Antibody Fv variants against an ArsR/SmtB family transcription factor

The target was an ArsR/SmtB family transcription factor from Actinomycetes, possibly a single domain of it. The binding site combined a helical surface with an arginine-rich stretch of strands and their connecting loop. All structures and binding effects described here were computed, and none was measured.

Target sequence: MSTAADRAELAPAAAAARVDVVLAALAEPVRRRLLEHLGGAERAAGELVAAAADEFGISQPATSQHLRVLREAGVVVVRTDGPRRLYRVEPQGLSVVEGWLARFLDPFAQPLDALETELVRGRRDRRRGAQRSTGGTEATGT

Starting Fv: VH: QVQLQESGPGLVKPSQTLSLTCSFSGFSLDDDDVSVGWIRQPSGKGLEWLAHIYWDDKKVYNPSLKSRLTISKDTSKNQVSLKITSVTAADTAVYFCARNIDMLSAFDSWGQGTLVTVSS VL: DIQMTQSTSSLSASVGDRVTITCRASQSIEKELNWYQQKPGKAVKLLIYWASSLQSGVPSRFSGSGSGTDYTLTISSLQQEDFATYFCQQQFPYPLTFGQGTKLEIK

Predicted starting complex, target first:
Amino acid sequence: MSTAADRAELAPAAAAARVDVVLAALAEPVRRRLLEHLGGAERAAGELVAAAADEFGISQPATSQHLRVLREAGVVVVRTDGPRRLYRVEPQGLSVVEGWLARFLDPFAQPLDALETELVRGRRDRRRGAQRSTGGTEATGT
Amino acid sequence: QVQLQESGPGLVKPSQTLSLTCSFSGFSLDDDDVSVGWIRQPSGKGLEWLAHIYWDDKKVYNPSLKSRLTISKDTSKNQVSLKITSVTAADTAVYFCARNIDMLSAFDSWGQGTLVTVSS
Amino acid sequence: DIQMTQSTSSLSASVGDRVTITCRASQSIEKELNWYQQKPGKAVKLLIYWASSLQSGVPSRFSGSGSGTDYTLTISSLQQEDFATYFCQQQFPYPLTFGQGTKLEIK
């Protein structure tokens, strides 16, 4: 078990900065709605732009800027498929904030790591097998 | 604010190389949401997509023409160029450049077009 | 390659009419369909993207609909400036392809 937070939390300045970036990205209601439109699925950029225009009346450049903020915060990822750009939520990008919040929402958080296994957050169990491999990601300059 | 303008030779003889330049303003090809494409229209006919070039120099060509097409860019001059080798009368058309916004998946801004005639 | 077919090459209509222009794809394109307006001597103009979304600056009398292989552009009350040629275009996959165009003429 290594500390679930060891890649982000045991680097104190980096972990705090990451929480700040993610919280700033989530502060904007349009960005939270874009995450909800994505849900657990992969969606084309045109669909997200169309949804934001219909729901908020905002332009494509504004929607593009919101998606860029989410991507730079690590909360969404994008891949290309021919002429399409496909977005999805990156759950690990959100986990730093979830972990930070859990420390305040669970009155037994610190001494109850075992309880975290069963009761906490309730939902982050089983989908751990989802592709969360970070092995292919390296510090390459490109 | 976004403007694109095509320039080309007007008249080209068969078997020569047609060279076109798209000069644009109001955006940059440094933007990873942007690509520039070339589309042509023979007189009285529909539109035919020719090629795209992206910010990272990725290039995509219409397969029916790709052996004759070369697209390139000069980001510092805000220009995109297209060459078509071995032209024939079938290459006579109005040639347009247009900005494609990847987030829209659409050509949101077009030049007014330049006529190129291939004639001996 | 995906062929886009606009079966009507020319339509005549009067100012104030409701006009519908159709476009059919040779296979399903999942709403990756755009509509453009072309007038002689003018730059081509994007009207609709993603089948039904109105581009900024385009009048609300224009609307798009459809899914799968069948798509329509509707002009709810035709204006003088709407007499033009209209093209549909599919955006996925490559190569990008256009319909042959529908010319809207004054009756």
């Amino acid at each position: 078990m290594s500390t679930a937070a060891d890649r982000a939390e045991l680097a104190p300045a980096a972990a705090a900065a990451r929480v700040d970036v993610v919280l700033a990205a989530l502060a904007e209601p349009v960005r939270r709605r874009l995450l909800e439109h994505l849900g657990g699925a992969e969606r084309a950029a045109g669909e997200l732009v169309a949804a934001a225009a219909d729901e908020f009346g905002i332009s494509q450049p504004a929607t593009s800027q919101h998606l860029r903020v989410l991507r730079e915060a690590g909360v969404v990822v994008v891949r290309t498929d021919g002429p399409r750009r496909l977005y999805r939520v990156e759950p690990q990008g959100l986990s730093v904030v979830e972990g930070w919040l859990a420390r305040f929402l669970d009155p037994f958080a610190q001494p109850l790591d075992a309880l975290e296994t069963e009761l906490v957050r309730g939902r982050r169990d089983r989908r751990r097998g989802a592709q969360r491999s970070t092995g292919g990601t390296e510090a390459t300059g490109t | 604010q976004v403007q694109l303008q095509e320039s080309g030779p007007g008249l080209v003889k068969p078997s020569q190389t047609l060279s076109l330049t798209c000069s644009f303003s109001g955006f940059s090809l440094d933007d990873d949401d942007v690509s520039v494409g070339w589309i042509r229209q023979p007189s009285g006919k529909g539109l035919e997509w020719l090629a795209h070039i992206y910010w990272d120099d990725k290039k995509v060509y219409n397969p029916s023409l790709k052996s004759r097409l070369t697209i390139s860019k000069d980001t510092s001059k805000n220009q995109v160029s297209l060459k078509i080798t071995s032209v024939t009368a079938a290459d006579t058309a109005v040639y347009f450049c247009a900005r494609n916004i990847d987030m829209l998946s659409a050509f949101d801004s077009w030049g007014q077009g330049t006529l190129v005639t291939v004639s001996s | 390659d995906i062929q886009m077919t606009q079966s009507t090459s020319s339509l005549s209509a009067s100012v104030g009419d409701r006009v519908t222009i159709t476009c059919r794809a040779s296979q399903s394109i999942e709403k990756e369909l755009n509509w453009y307006q072309q007038k002689p001597g003018k730059a081509v103009k994007l009207l609709i993207y993603w089948a039904s979304s109105l581009q900024s600056g385009v009048p609300s009398r224009f609307s798009g609909s459809g899914s799968g292989t069948d798509y329509t552009l509707t002009i709810s009350s035709l204006q003088q400036e709407d007499f033009a040629t209209y093209f549909c275009q599919q955006q996925f996959p490559y190569p990008l392809t256009f319909g042959q165009g529908t010319k809207l003429e004054i009756k």

Numbering is sequential along each chain. In the starting design, heavy-chain Met103 lay against the target helices, while heavy-chain Asp32 and Asp33 paired with target arginines. Light-chain Trp50 covered target Ala44, Gly46, Glu47 and Ala50, and CDR-L3 met the loop at target Gly82 and Pro83. Each step modified the current lead, initially the starting design, and only improvements were carried forward.

Step 1, light-chain Tyr49Met, underperformed the starting design in silico. This framework tyrosine had rested against target Val49 and Ala50. The variant could not be placed reliably on the target, leaving the cause unclear.

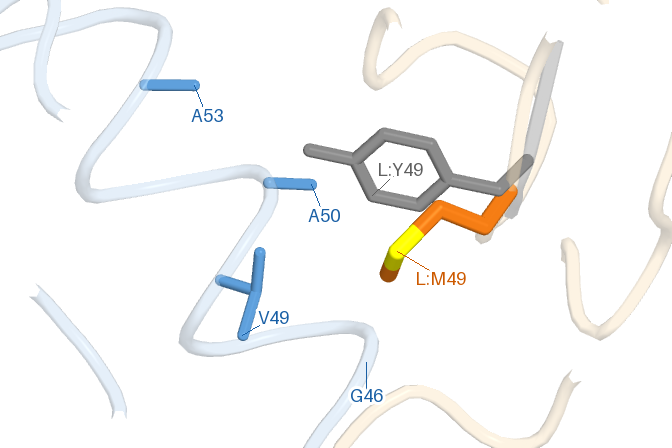
Light-chain Tyr49Met near target Val49 and Ala50, with the old side chain gray, the new one orange and target residues blue. These views use one predicted model apiece and draw its polar contacts as dashes; only those that persist from model to model count as bonds in the text.

Step 2 combined heavy-chain Ser105Met with light-chain Tyr94Val and was expected to hurt binding greatly. The CDR-H3 serine had grazed target Pro83, and the CDR-L3 tyrosine had covered Gly82 and Pro83. No dependable binding arrangement emerged. Crowding by methionine or loss of the aromatic ring could have been responsible.

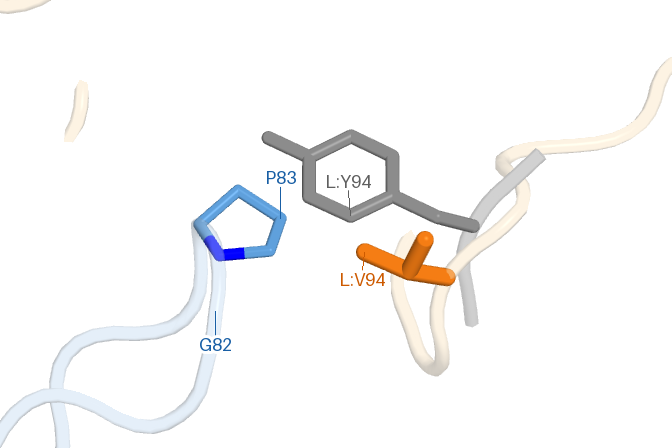
Light-chain Tyr94Val beside target Gly82 and Pro83.

In step 3, heavy-chain Met103Leu underperformed in silico. The CDR-H3 methionine had contacted target Ala45, Val49, Gln60, Ser64, Leu67 and Tyr87, with a backbone-to-backbone hydrogen bond to Gly46. The variant's placement was uncertain, but branched leucine may have fitted less well than flexible methionine.

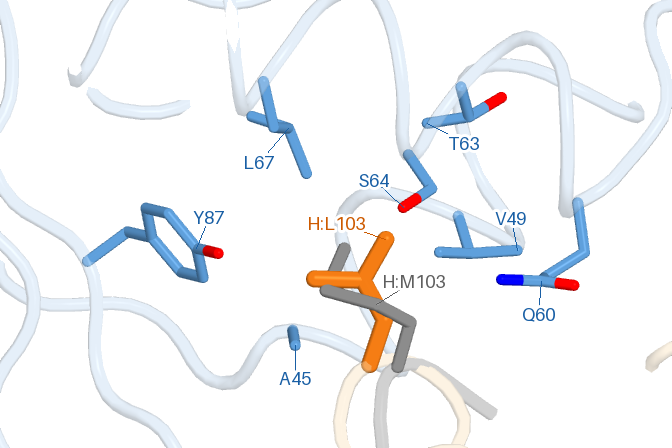
Heavy-chain Met103Leu among target Ala45, Val49, Gln60, Ser64, Leu67 and Tyr87.

Step 4, heavy-chain Tyr54Asn, outperformed the starting design in silico and became the current lead. The CDR-H2 tyrosine had only brushed target Pro83, and asparagine made no consistent contact. Heavy-chain Met103 also lost contact with target Val49, so the contacts did not explain the gain.

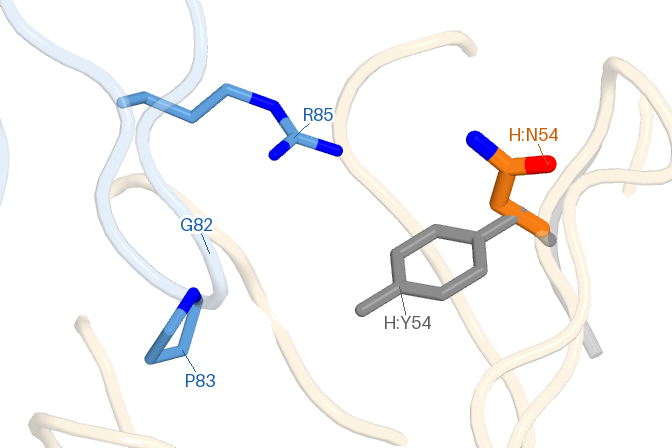
Heavy-chain Tyr54Asn near target Gly82, Pro83 and Arg85.

Heavy-chain Leu104Asn, in step 5, was expected to hurt binding. This CDR-H3 position exchanged packing against target Gln60 for a hydrogen bond to it, while heavy-chain Asp33 lost its own bond to Gln60. Heavy-chain Asp32 also approached the like-charged target Glu72. These costs may have outweighed new contacts with target Arg71 and Pro61.

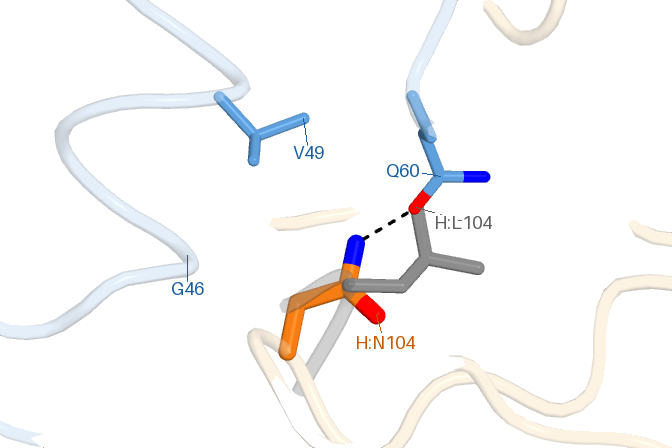
Heavy-chain Leu104Asn with target Gly46, Val49 and Gln60.

Step 6, heavy-chain Met103Ala, matched the current lead in silico and was not kept. Alanine gave up the packing against target Ala45, Gln60, Ser64 and Tyr87 but preserved the backbone hydrogen bond to Gly46. This suggested that seating the backbone mattered more here than filling the surrounding space.

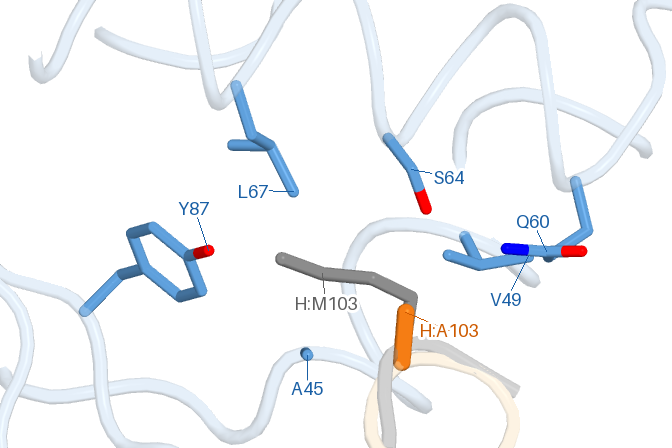
Heavy-chain Met103Ala among target Ala45, Gln60, Ser64 and Tyr87.

In step 7, light-chain Pro93Ser was expected to help and was carried forward. Both residues made only marginal contact with target Pro83. However, light-chain Glu30 gained a salt bridge to target Arg84 and light-chain Gln91 met target Pro83, while light-chain Phe92 left target Asp81 and Pro83. Removing the rigid proline may have allowed CDR-L3 and its neighbors to settle differently.

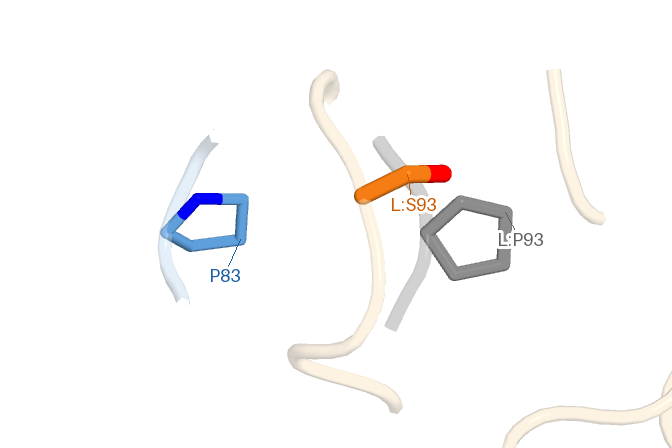
Light-chain Pro93Ser beside target Pro83.

Step 8, light-chain Glu32Phe, underperformed by a wide margin in silico. The CDR-L1 glutamate had lain along target Arg84 and formed a salt bridge with it, whereas the variant yielded no reliable complex. A bulky, uncharged ring probably suited this basic patch poorly.

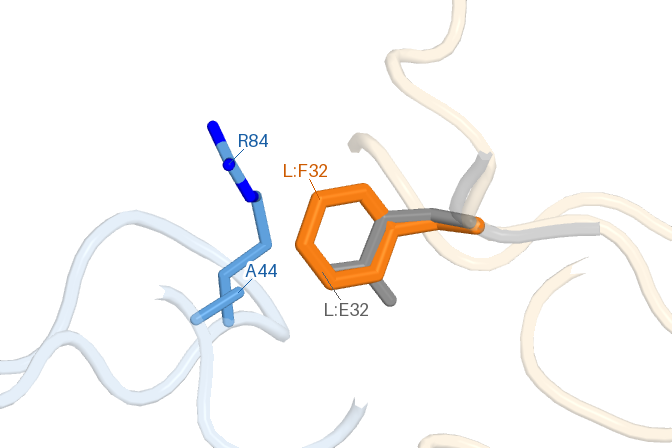
Light-chain Glu32Phe, laid onto the earlier design's pose, near target Ala44 and Arg84.

Light-chain Phe92Leu left predicted binding essentially unchanged in step 9. Leucine kept the CDR-L3 contact with target Arg84, suggesting that a ring was unnecessary. Heavy-chain Asp33 lost its salt bridge to target Arg85 without evident cost.

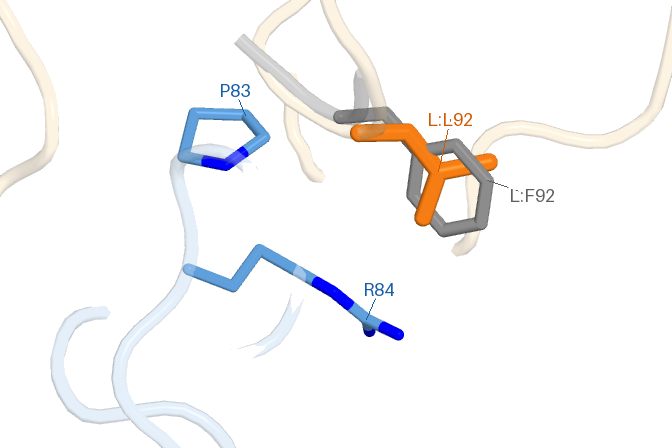
Light-chain Phe92Leu beside target Pro83 and Arg84.

Step 10 paired heavy-chain Ile101Asn with light-chain Tyr94Trp and outperformed the current lead in silico, so both mutations were retained. In CDR-H3, asparagine replaced nonpolar contact with a hydrogen bond to target Gln60, whose amide suits a polar partner. Tryptophan covered target Gly82 and Pro83 as tyrosine had. Nearby, heavy-chain Met103 took over from heavy-chain Asp102 in packing against target Arg85. This step alone could not apportion the gain.

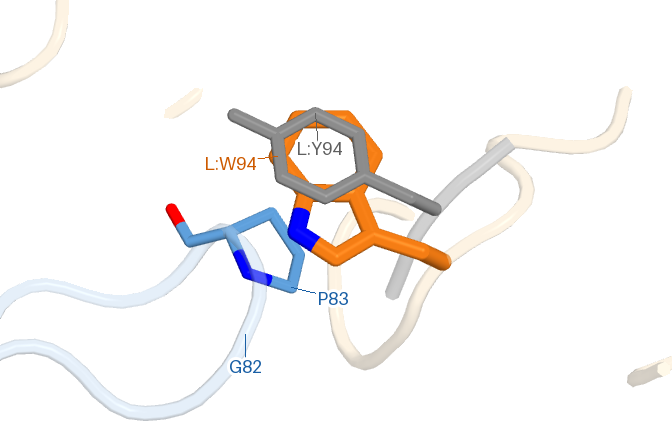
Light-chain Tyr94Trp beside target Gly82 and Pro83.

Step 11, heavy-chain Ser105Lys, was expected to hurt. Where serine had skimmed target Pro83, lysine hydrogen-bonded to its backbone, and light-chain Glu32 regained a salt bridge to target Arg84. However, heavy-chain Asp102 lost its bridge to target Arg85. A long, positive side chain may have been hard to accommodate near these arginines.

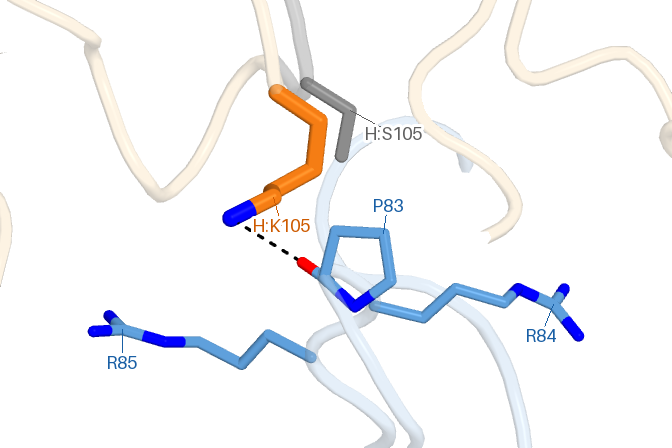
Heavy-chain Ser105Lys near target Pro83, Arg84 and Arg85.

In step 12, light-chain Ser93Trp and Leu96Trp together underperformed in silico. Position 93 went from slight contact with target Pro83 to covering Asp81, Gly82 and Pro83, while position 96 stayed against Pro83. Light-chain Glu32 traded packing against target Arg84 for a salt bridge. The added bulk may have strained CDR-L3, although neither mutation was tested alone.

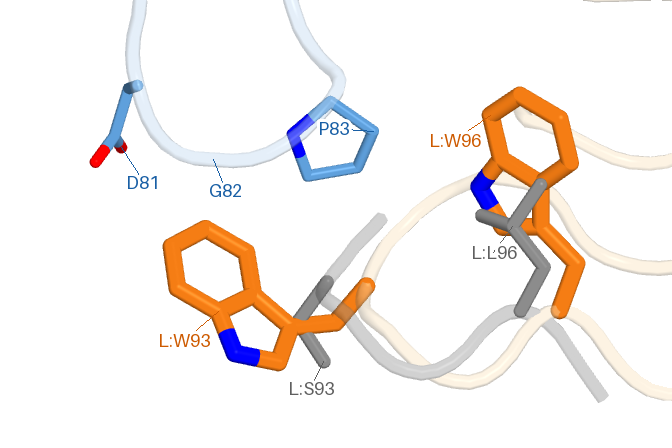
Light-chain Ser93Trp and Leu96Trp around target Asp81, Gly82 and Pro83.

Step 13, light-chain Phe92Glu, was expected neither to help nor to hurt. Glutamate lost the packing against target Arg84 and formed no salt bridge in return. A new hydrogen bond from light-chain Trp94 to the backbone of target Gly82 may have compensated.

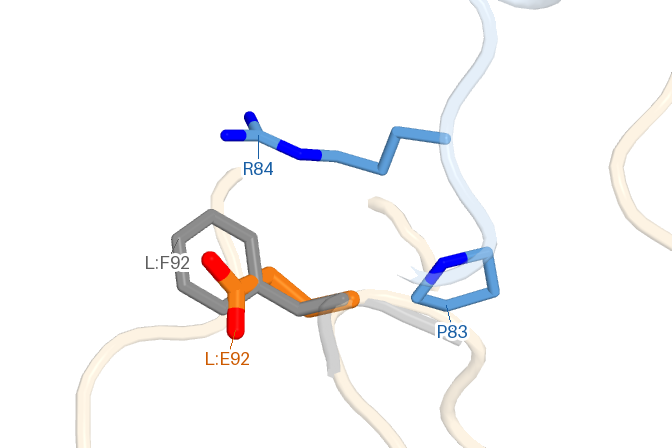
Light-chain Phe92Glu near target Pro83 and Arg84.

Light-chain Tyr49Leu performed on a par with the current lead in silico in step 14. Leucine lost contact with target Val49 and scarcely reached Gln60. CDR-H3 lost its hydrogen bonds to target Gln60 and Gly46, perhaps offset by new packing and a salt bridge from heavy-chain Asp33 to target Arg71.

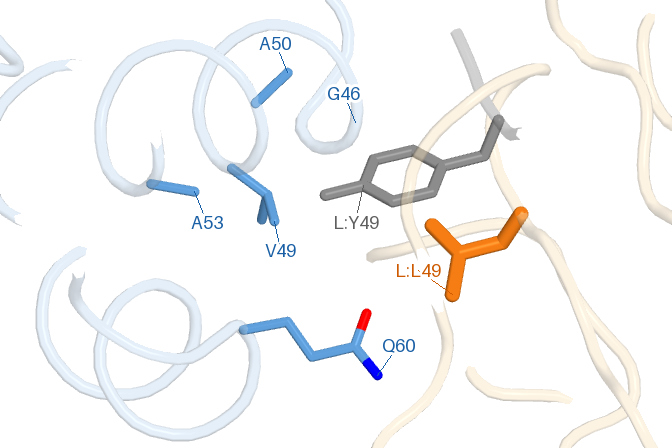
Light-chain Tyr49Leu with target Val49, Ala50 and Gln60.

Step 15, the light-chain reversion Trp94Tyr, made little difference to predicted binding, and tryptophan stayed. Either ring covered target Gly82 and Pro83. Because this variant still carried heavy-chain Ile101Asn, that mutation was the likelier source of the gain in step 10.

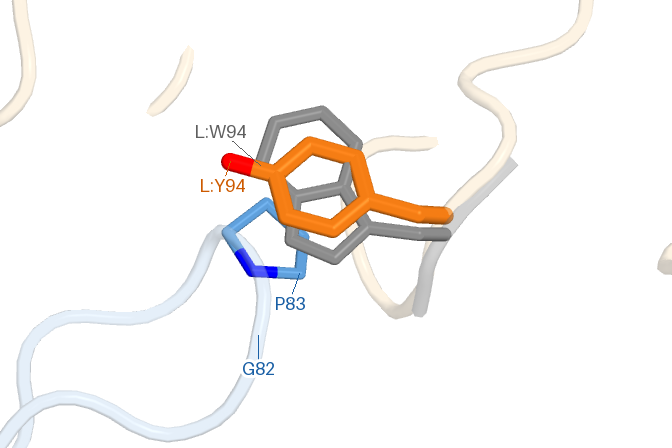
Light-chain Trp94Tyr beside target Gly82 and Pro83.

In step 16, heavy-chain Met103Ile underperformed in silico. Isoleucine retained contact only with target Ala45 and Ser64 and lost the backbone bond to Gly46. Heavy-chain Asn101 also lost its bond to target Gln60, and new contacts elsewhere apparently did not compensate. Taken with the leucine and alanine results, this pointed to branching, more than lost packing, as the likely problem.

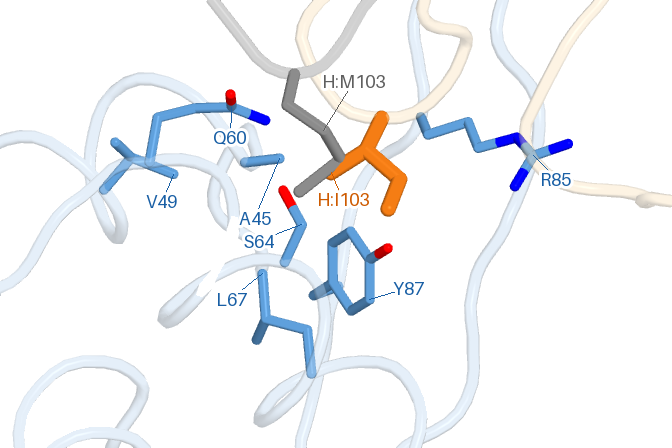
Heavy-chain Met103Ile among target Ala45, Val49, Gln60, Ser64, Arg85 and Tyr87.

Step 17, light-chain Tyr49Val, was neutral in silico. Valine made no lasting contact, suggesting that the tyrosine's contact with target Val49 was dispensable in the current lead. The poorer result for methionine in the starting design remained unexplained.

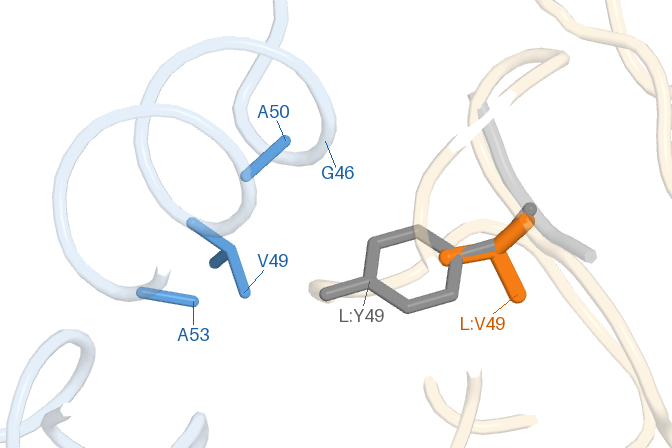
Light-chain Tyr49Val near target Gly46, Val49, Ala50 and Ala53.

The best design overall came from step 10 and far outperformed the starting design in silico. It carried heavy-chain Tyr54Asn and Ile101Asn with light-chain Pro93Ser and Tyr94Trp, and its interface was predicted with confidence.

Final Fv: VH: QVQLQESGPGLVKPSQTLSLTCSFSGFSLDDDDVSVGWIRQPSGKGLEWLAHINWDDKKVYNPSLKSRLTISKDTSKNQVSLKITSVTAADTAVYFCARNNDMLSAFDSWGQGTLVTVSS VL: DIQMTQSTSSLSASVGDRVTITCRASQSIEKELNWYQQKPGKAVKLLIYWASSLQSGVPSRFSGSGSGTDYTLTISSLQQEDFATYFCQQQFSWPLTFGQGTKLEIK

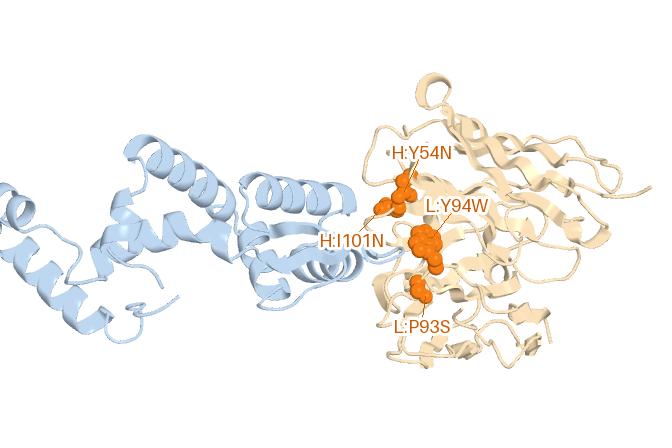
The final complex, with the target pale blue, the binder pale orange and side chains that differ from the start shown as orange spheres.

On the helical surface, the predictions favored an unbranched residue, methionine or alanine, at heavy-chain 103, with its backbone against target Gly46. Beside target Gln60, they favored a hydrogen-bonding asparagine at heavy-chain 101 and a nonpolar leucine at 104. Light-chain Trp50 also covered this surface but was never varied. Acidic residues faced the arginines: heavy-chain Asp32, Asp33 and Asp102 at target Arg68 and Arg85, and light-chain Glu30 and Glu32 at target Arg84, although only Glu32 was tested.

Around target Gly82 and Pro83, the preferred designs had an aromatic ring at light-chain 94 and small polar residues at light-chain 93 and heavy-chain 54 and 105. Light-chain 92 tolerated leucine or glutamate, and light-chain 49 accepted leucine or valine, though methionine fared worse. The predictions argued against branching at heavy-chain 103, phenylalanine in place of light-chain Glu32, and added positive charge or several bulky substitutions around the target's Pro83 loop.